A nanobody against GTP-dependent dephospho-CoA kinase

The target is GTP-dependent dephospho-CoA kinase, possibly a single domain of it, and the binder is a nanobody. Residues are numbered sequentially along each chain.

Target sequence: MLVLPEELREKLKKPFGKVYKTLPDIDGDIVTVGDIVTKTAIENNIIPKLSIFDLKTRRNIPVKINHVFKKVIKVKNPPGCISDEAIESIKYLSTINDRNIALLVDGEEDLLALIVIKYFPIGTYVLYGQPDEGIVVLKINKKLKQEIEEILKQFKKI
Starting nanobody sequence: QVQLVESGGGLVQPGGSLRLSCAASGSSISQLIMGWYRQAPGKQRELVAHILTARLTKYADSVKGRFTISRDNAKNTVYLQMNSLKPEDTAVYYCNEDLWYDANEVVPYPGEYISWGQGTQVTVSS

Modelled complex:
Amino acid sequence: MLVLPEELREKLKKPFGKVYKTLPDIDGDIVTVGDIVTKTAIENNIIPKLSIFDLKTRRNIPVKINHVFKKVIKVKNPPGCISDEAIESIKYLSTINDRNIALLVDGEEDLLALIVIKYFPIGTYVLYGQPDEGIVVLKINKKLKQEIEEILKQFKKI
Amino acid sequence: QVQLVESGGGLVQPGGSLRLSCAASGSSISQLIMGWYRQAPGKQRELVAHILTARLTKYADSVKGRFTISRDNAKNTVYLQMNSLKPEDTAVYYCNEDLWYDANEVVPYPGEYISWGQGTQVTVSS
Repeated sequence: MLVLPEELREKLKKPFGKVYKTLPDIDGDIVTVGDIVTKTAIENNIIPKLSIFDLKTRRNIPVKINHVFKKVIKVKNPPGCISDEAIESIKYLSTINDRNIALLVDGEEDLLALIVIKYFPIGTYVLYGQPDEGIVVLKINKKLKQEIEEILKQFKKI
Repeated sequence: QVQLVESGGGLVQPGGSLRLSCAASGSSISQLIMGWYRQAPGKQRELVAHILTARLTKYADSVKGRFTISRDNAKNTVYLQMNSLKPEDTAVYYCNEDLWYDANEVVPYPGEYISWGQGTQVTVSS
């Protein structure tokens, strides 16, 4: 289990990609992190390779995703943490060819974007919400993977 | 699209062991969530164990500690090692792809959407 140290919180508020008010055109595999981003993608007829979301909104208001996923993997991920089962699941998912897969999170999913960047192939797009600003869109590249590794080394291992 | 063939069943005494095999073709098991199911006479089919990765396995309470699911990607085969067998384990055993994996509870999700093979009979009797 990785635990987010308090001193990293401010660094992680800075987006790792460009922020958009509306979903841009994307040519490539997409991973969404967050229920609102996932709903937005699906409503625009975009089927992500992987959708990572919890069963709760940011303020406990349910966000209904009316969509049938090909496969569903459910894990626990406590707030402020990256659980071993979440890491192992994302690592597995980075190695399969299927699309339209859900990783349902009991807890909080936002830190799992770091694990997606670590394990998913270069060229994959990752989309996540930036509170009150829009949708962050990043394309995984070597520099970003290196930056994420340095961030993950600062987490407490328990 | 994936073809699954179960084997390794047989007649065994209580307390004995068997290893079931699920040989796959048409797709790599590294791409699949795999499960072992069983159906005793007059009962509904139940999920016994499923595997996402070597570190992410889950078991029904009735077999926990006695059964071990594993896979060998090189042989494209899933195994169910069954130790300390009881008469209650008597059933036809089936493997299948699962469309749902929960790391914290056993949830069967093959339903009517997945074709079942012939299975392999396990009989635990004196």

Every structure here is a model, and every change in binding was computed rather than measured.

Trial 1 puts asparagine in place of Leu56 and tyrosine in place of Asn104. The pair is predicted to be strongly deleterious. In the parent sequence, Leu56 in CDR2 lies against Glu85 and Glu88 on a helix of the target, while Asn104 in CDR3 hydrogen-bonds to the same Glu85 and rests on the target's Lys76. With both residues changed, the model no longer places the nanobody reliably, so no new contacts can be read. Tyrosine is much larger than asparagine and may not fit where Asn104 sat, but the trial cannot say which substitution does the harm. Neither is carried forward.

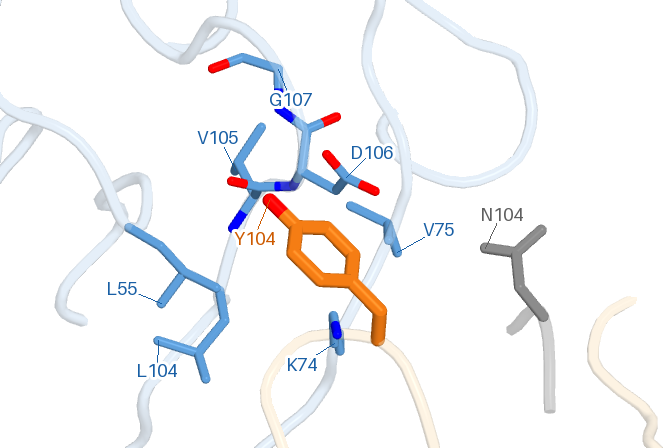
Tyrosine in place of Asn104, laid onto the earlier pose, with the old side chain in gray, the new one in orange and target residues including Lys74, Val75 and Leu104 in blue. Throughout, dashed lines are the polar contacts of just the one model drawn; the text goes by what most predictions agree on, which may be fewer bonds.

Trial 2 returns to the same two positions, with aspartate in place of Leu56 and serine in place of Asn104. Predicted binding is greatly reduced. Once more the model finds no dependable placement, and the contacts of Leu56 with the target's Glu85 and Glu88, and of Asn104 with Glu85 and Lys76, cannot be traced into the variant. A likely contributor is charge: aspartate at position 56 would bring a negative group towards two glutamates. Serine at 104 changes at the same time, so the blame stays shared. The parent sequence is kept.

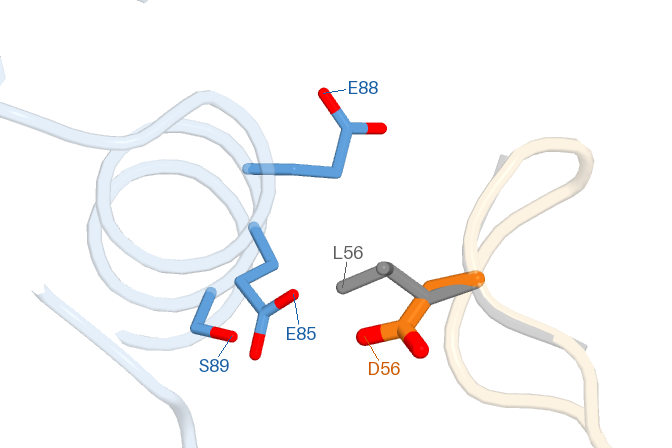
Aspartate in place of Leu56, laid onto the earlier pose, near the target's Glu85, Glu88 and Ser89.

Trial 3 tests lysine in place of Leu32. The substitution is predicted to be neutral. Leu32, in CDR1, makes only slight contact with the target's Lys71 and Tyr92. In the variant, the backbone of Lys32 hydrogen-bonds to Tyr92, and Leu99 in CDR3 now lies against Lys71. These additions bring no predicted gain. Because the original side chain contributes little contact, it is unsurprising that its replacement matters little. With no advantage to keep, the parent sequence retains Leu32.

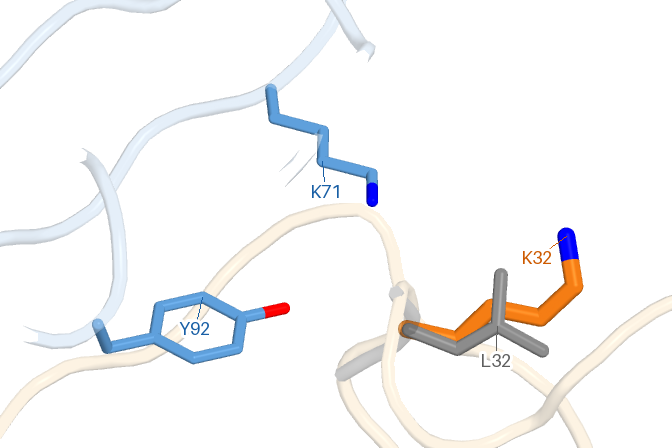
Lysine in place of Leu32, near the target's Lys71 and Tyr92.

Trial 4 combines valine in place of Tyr101 with proline in place of Asp102. Together they are expected to reduce affinity severely. Both residues sit in the middle of CDR3. Tyr101 pairs backbone to backbone with Val72 and Lys74 on a strand of the target and lays its ring on Ile73; Asp102 rests against Lys74. The variant has no trustworthy pose. Valine is far smaller than tyrosine and would cover less of Ile73, while proline removes a negative charge beside a lysine, and this trial does not separate the two effects. Both original residues stay.

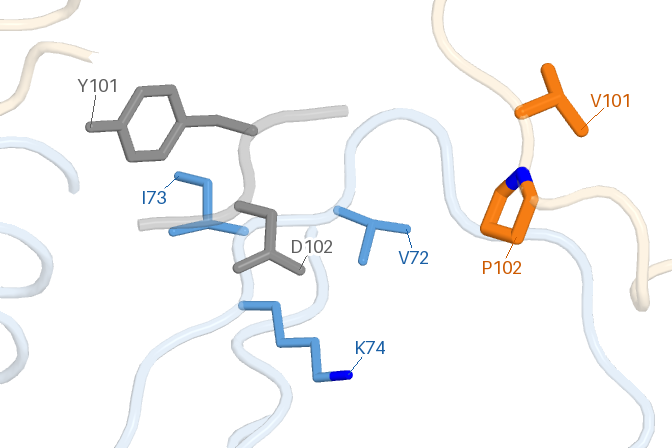
Valine in place of Tyr101 and proline in place of Asp102, laid onto the earlier pose, near the target's Val72, Ile73 and Lys74.

Trial 5 places phenylalanine in place of Leu99 and methionine in place of Ala103. In silico, the variant underperforms the parent sequence by a wide margin. Leu99 originally pairs through its backbone with the target's Val72; Phe99 lies on Lys71 instead, and that pairing is gone. Ala103 pairs with the backbone of Lys74 and touches Glu85, whereas Met103 holds no lasting contact. Elsewhere, the nanobody's Glu105 gains a salt bridge with Lys74, but Arg55 loses its contact with Glu88. The larger side chains may have displaced the loop, though the two substitutions cannot be judged separately. Neither is adopted.

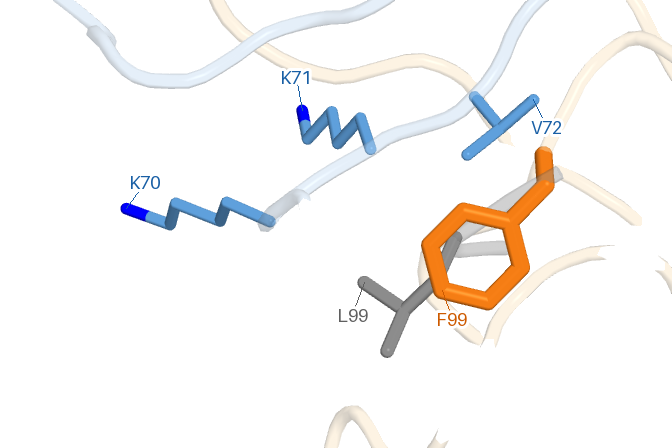
Phenylalanine in place of Leu99, near the target's Lys70, Lys71 and Val72.

Trial 6 changes one residue, with threonine in place of Asp102. The substitution is predicted to be highly damaging. Asp102 lies against the target's Lys74, and the model cannot settle on a position for the variant. Threonine is polar but uncharged, so the probable loss is the attraction between aspartate's negative charge and the positive charge of lysine. Asp102 remains in the parent sequence.

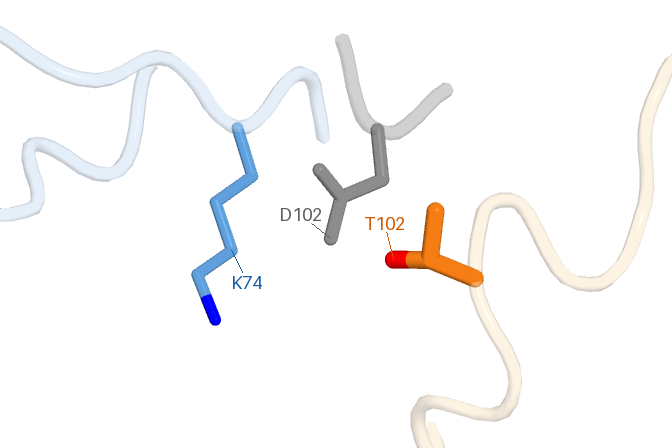
Threonine in place of Asp102, laid onto the earlier pose, near the target's Lys74.

Trial 7 joins tyrosine in place of Leu52 to leucine in place of Glu97. Predicted binding falls sharply. Leu52, in CDR2, nestles against the target's Ile73 and Tyr92, and Glu97, at the start of the CDR3 contacts, forms a salt bridge with Lys71. No convincing pose survives the double change. Leucine cannot form that salt bridge, which offers one plausible reason, but the bulkier tyrosine at position 52 could be equally responsible. The parent sequence goes on unchanged.

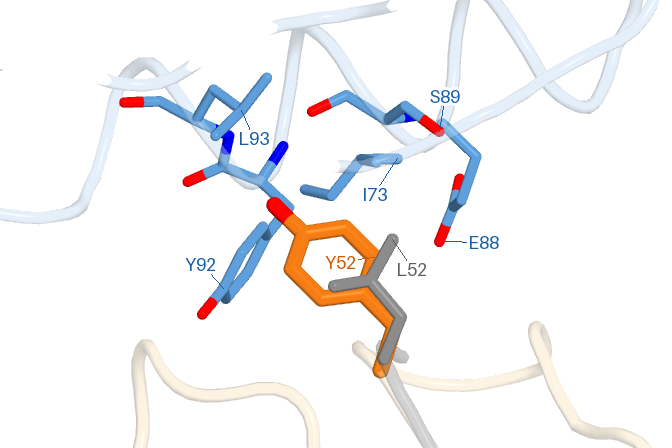
Tyrosine in place of Leu52, laid onto the earlier pose, near the target's Ile73, Glu88, Ser89, Tyr92 and Leu93.

Trial 8 examines aspartate in place of Tyr101. It is predicted to be severely deleterious. The tyrosine ring covers the target's Ile73 while the backbone on either side of it pairs with Val72 and Lys74. For the aspartate variant, the model offers no placement worth reading. A small, charged side chain is a poor partner for the greasy surface of isoleucine, which probably accounts for at least part of the loss. Tyr101 is retained.

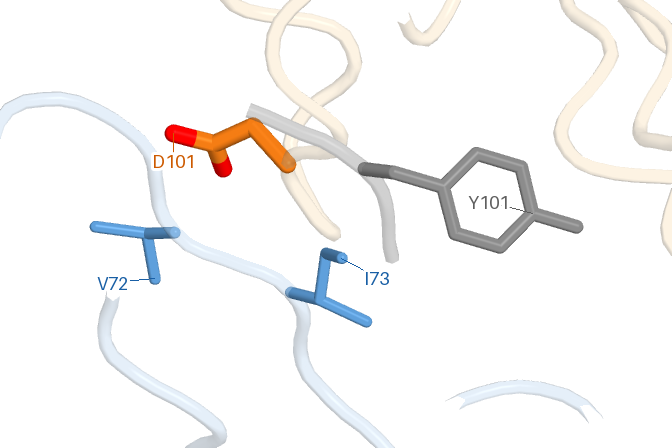
Aspartate in place of Tyr101, laid onto the earlier pose, near the target's Val72 and Ile73.

Trial 9 pairs isoleucine in place of Trp100 with tyrosine in place of Asp102. The combination is expected to cut affinity heavily. Trp100 spreads over the target's Val72 and Leu104, and its neighbour Asp102 lies on Lys74. In the variant neither residue can be located with confidence. Tyrosine at 102 carries no charge to answer Lys74, as with threonine in trial 6; whether isoleucine adds to the damage is left open. Both substitutions are dropped.

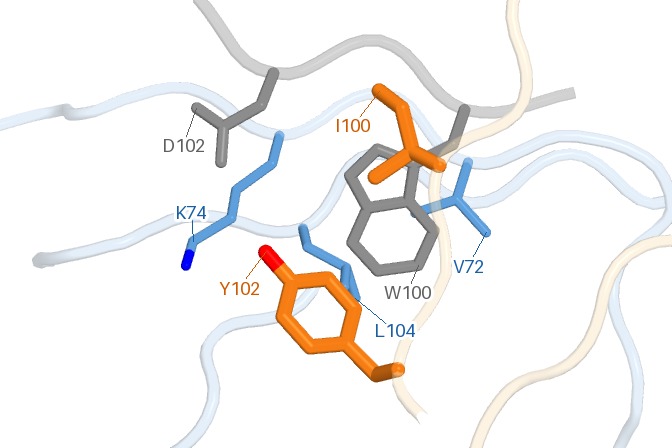
Isoleucine in place of Trp100 and tyrosine in place of Asp102, laid onto the earlier pose, near the target's Val72, Lys74 and Leu104.

Trial 10 sets threonine in place of Ser30 and again tyrosine in place of Asp102. The outcome is a large predicted loss. Ser30, in CDR1, only grazes the target's Tyr92 and Ile96, while Asp102 has the firmer contact with Lys74. The model is again unsure where the nanobody sits. Loss of the negative charge at 102 is the likelier cause, since serine and threonine are chemically similar, but threonine at 30 has not been tested alone. The parent sequence stands.

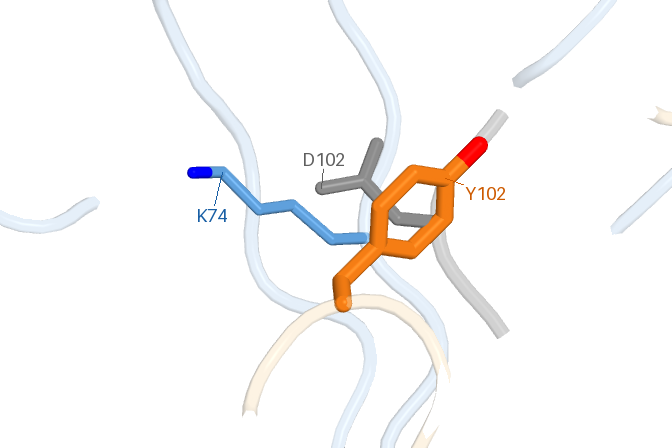
Tyrosine in place of Asp102, laid onto the earlier pose, near the target's Lys74.

Trial 11 tries tyrosine in place of Leu99. It is predicted to be strongly damaging. Leu99 pairs backbone to backbone with the target's Val72, and the variant gives no reliable pose in which to look for that pairing. Like phenylalanine in trial 5, tyrosine is a bulky ring where a leucine had been, and size may be what the site resists. Here the substitution acts alone, so the predicted harm belongs to it. Leu99 stays.

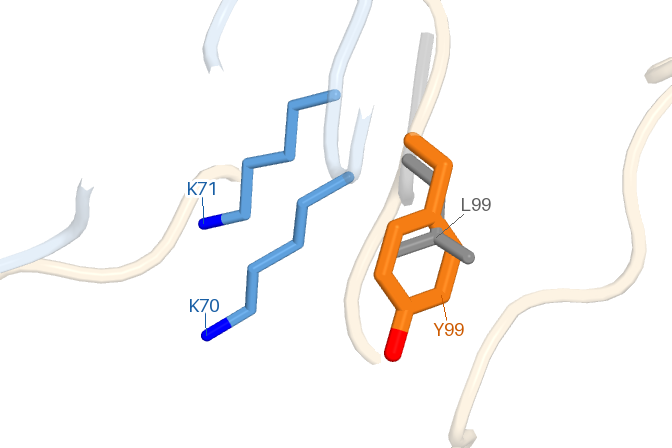
Tyrosine in place of Leu99, near the target's Lys70 and Lys71.

Trial 12 isolates proline in place of Asp102. On its own, it is predicted to be profoundly deleterious. The contact between Asp102 and the target's Lys74 has no readable counterpart in the variant. Proline, like threonine, lacks the negative charge that suits a lysine. The result also bears on trial 4: proline at 102 is enough to produce a large loss, so that trial reveals little about valine at 101. Asp102 is kept.

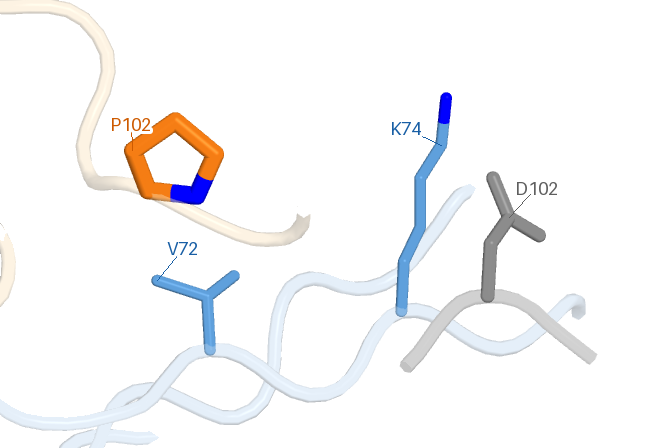
Proline in place of Asp102, laid onto the earlier pose, near the target's Val72 and Lys74.

Trial 13 introduces arginine in place of Leu52. Predicted binding is drastically reduced. Leu52 sits against the target's Ile73 and Tyr92, a largely nonpolar setting, and the variant's position cannot be modelled with confidence. Arginine is longer than leucine and charged, so it is probably a poor match for that surface. Unlike trial 7, this one changes position 52 alone. The parent sequence keeps its leucine.

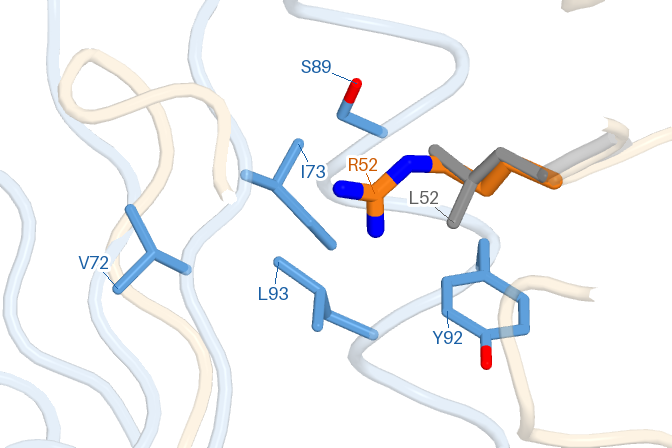
Arginine in place of Leu52, laid onto the earlier pose, near the target's Val72, Ile73, Ser89, Tyr92 and Leu93.

Trial 14 puts proline in place of Glu97. The substitution is predicted to be very damaging. Glu97 forms a salt bridge with the target's Lys71, and proline, having no charge, cannot replace it. The model yields no secure pose for the variant. Leucine in trial 7 would have lost the same bridge, so the two results agree, although only this one isolates the position. Glu97 stays in place.

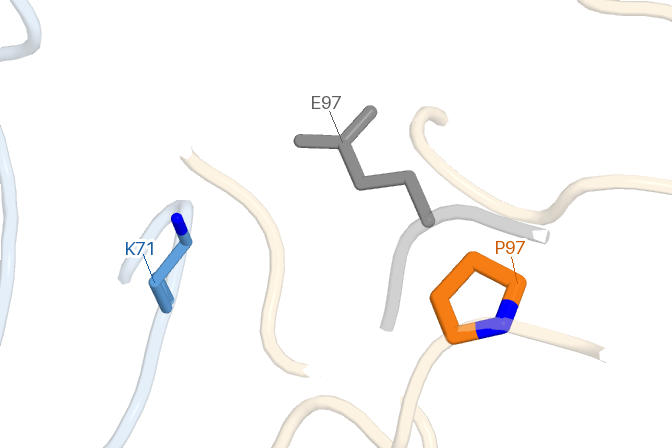
Proline in place of Glu97, near the target's Lys71.

Trial 15 tests glutamate in place of Asp98. The substitution is predicted to be beneficial. The nanobody's Asp98 lies in CDR3 between Glu97 and Leu99, yet has no lasting contact with the target, and neither does Glu98. The change is conservative, keeping the negative charge on a slightly longer side chain, but the contacts do not explain the improvement. Glu98 is carried forward and becomes part of the parent sequence.

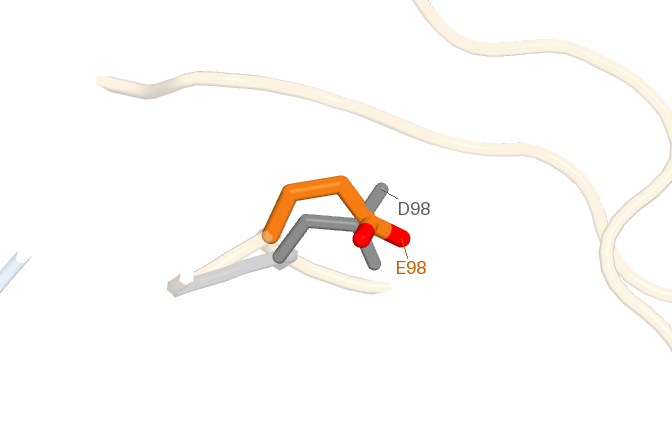
Glutamate in place of Asp98, with no target residue close enough to be drawn.

Trial 16, built on the parent with Glu98, places leucine in place of Asp102. It is expected to reduce affinity greatly. Asp102 still faces the target's Lys74, and the model loses a dependable pose when leucine takes over. Leucine is close to aspartate in size but nonpolar, which again points to the missing charge. Asp102 is retained alongside Glu98.

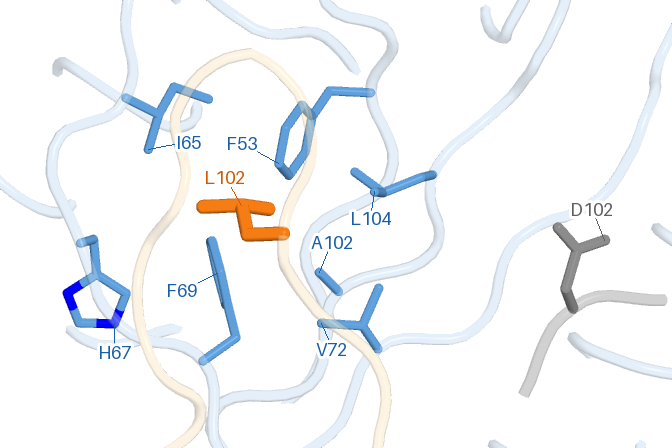
Leucine in place of Asp102, laid onto the earlier pose, near target residues including Phe53, Phe69, Val72 and Leu104.

Trial 17 combines asparagine in place of Ser28 with phenylalanine in place of Tyr101. The variant outperforms the parent sequence in silico. Ser28, in CDR1, has no steady contact with the target, and Asn28 has none either. Phe101 keeps what Tyr101 had: backbone pairing with Val72 and Lys74, and a ring laid on Ile73. Phenylalanine differs only in lacking the hydroxyl group, so the aromatic surface is preserved. The listed contacts are the same before and after, and do not show why binding should improve or which substitution deserves the credit. Both are carried forward.

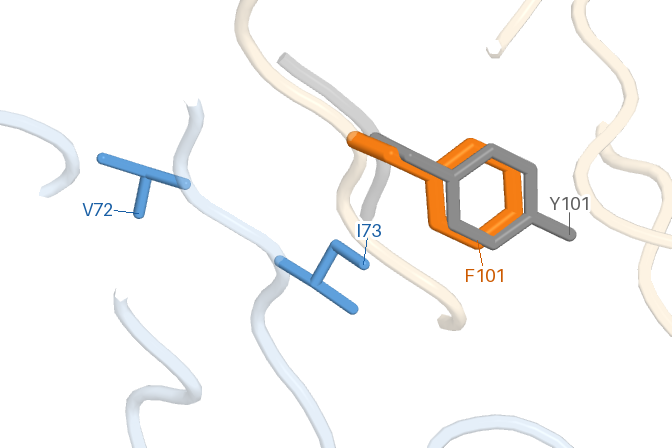
Phenylalanine in place of Tyr101, near the target's Val72 and Ile73.

The best design overall is the one from trial 17, which carries Asn28, Glu98 and Phe101. Its predicted binding is far better than that of the starting nanobody.

Best nanobody sequence: QVQLVESGGGLVQPGGSLRLSCAASGSNISQLIMGWYRQAPGKQRELVAHILTARLTKYADSVKGRFTISRDNAKNTVYLQMNSLKPEDTAVYYCNEELWFDANEVVPYPGEYISWGQGTQVTVSS

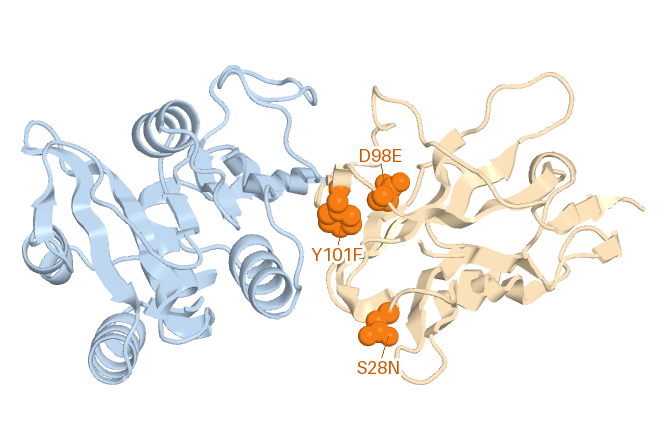
The whole complex, with the target in pale blue, the nanobody in pale orange and the side chains that differ from the start as orange spheres.

The predictions favor a binder whose CDR3 runs along the target's strand from Lys71 to Lys76, pairing with its backbone while its side chains match what lies beside them. Position 102 needs a negative charge for Lys74: threonine, proline and leucine each fail alone, and tyrosine fails in both pairs that include it. Position 97 likewise favors glutamate opposite Lys71. Position 101 favors an aromatic ring over Ile73; phenylalanine serves there, whereas aspartate does not, and valine was tried only beside a harmful proline. Position 99 favors leucine over bulky rings.

In CDR2, position 52 favors a compact, nonpolar side chain against Ile73 and Tyr92, and arginine is to be avoided. Leu56 and Asn104 appear worth keeping near Glu85, though they were only ever changed together. Trp100 and Ala103 also touch the target, but their own importance remains unresolved. Gln31, which hydrogen-bonds to the target's Lys71, Thr95 and Asn97, was never varied. Away from the main contacts there is more freedom: lysine is tolerated at 32, and glutamate at 98 is favored for reasons the contacts leave unexplained.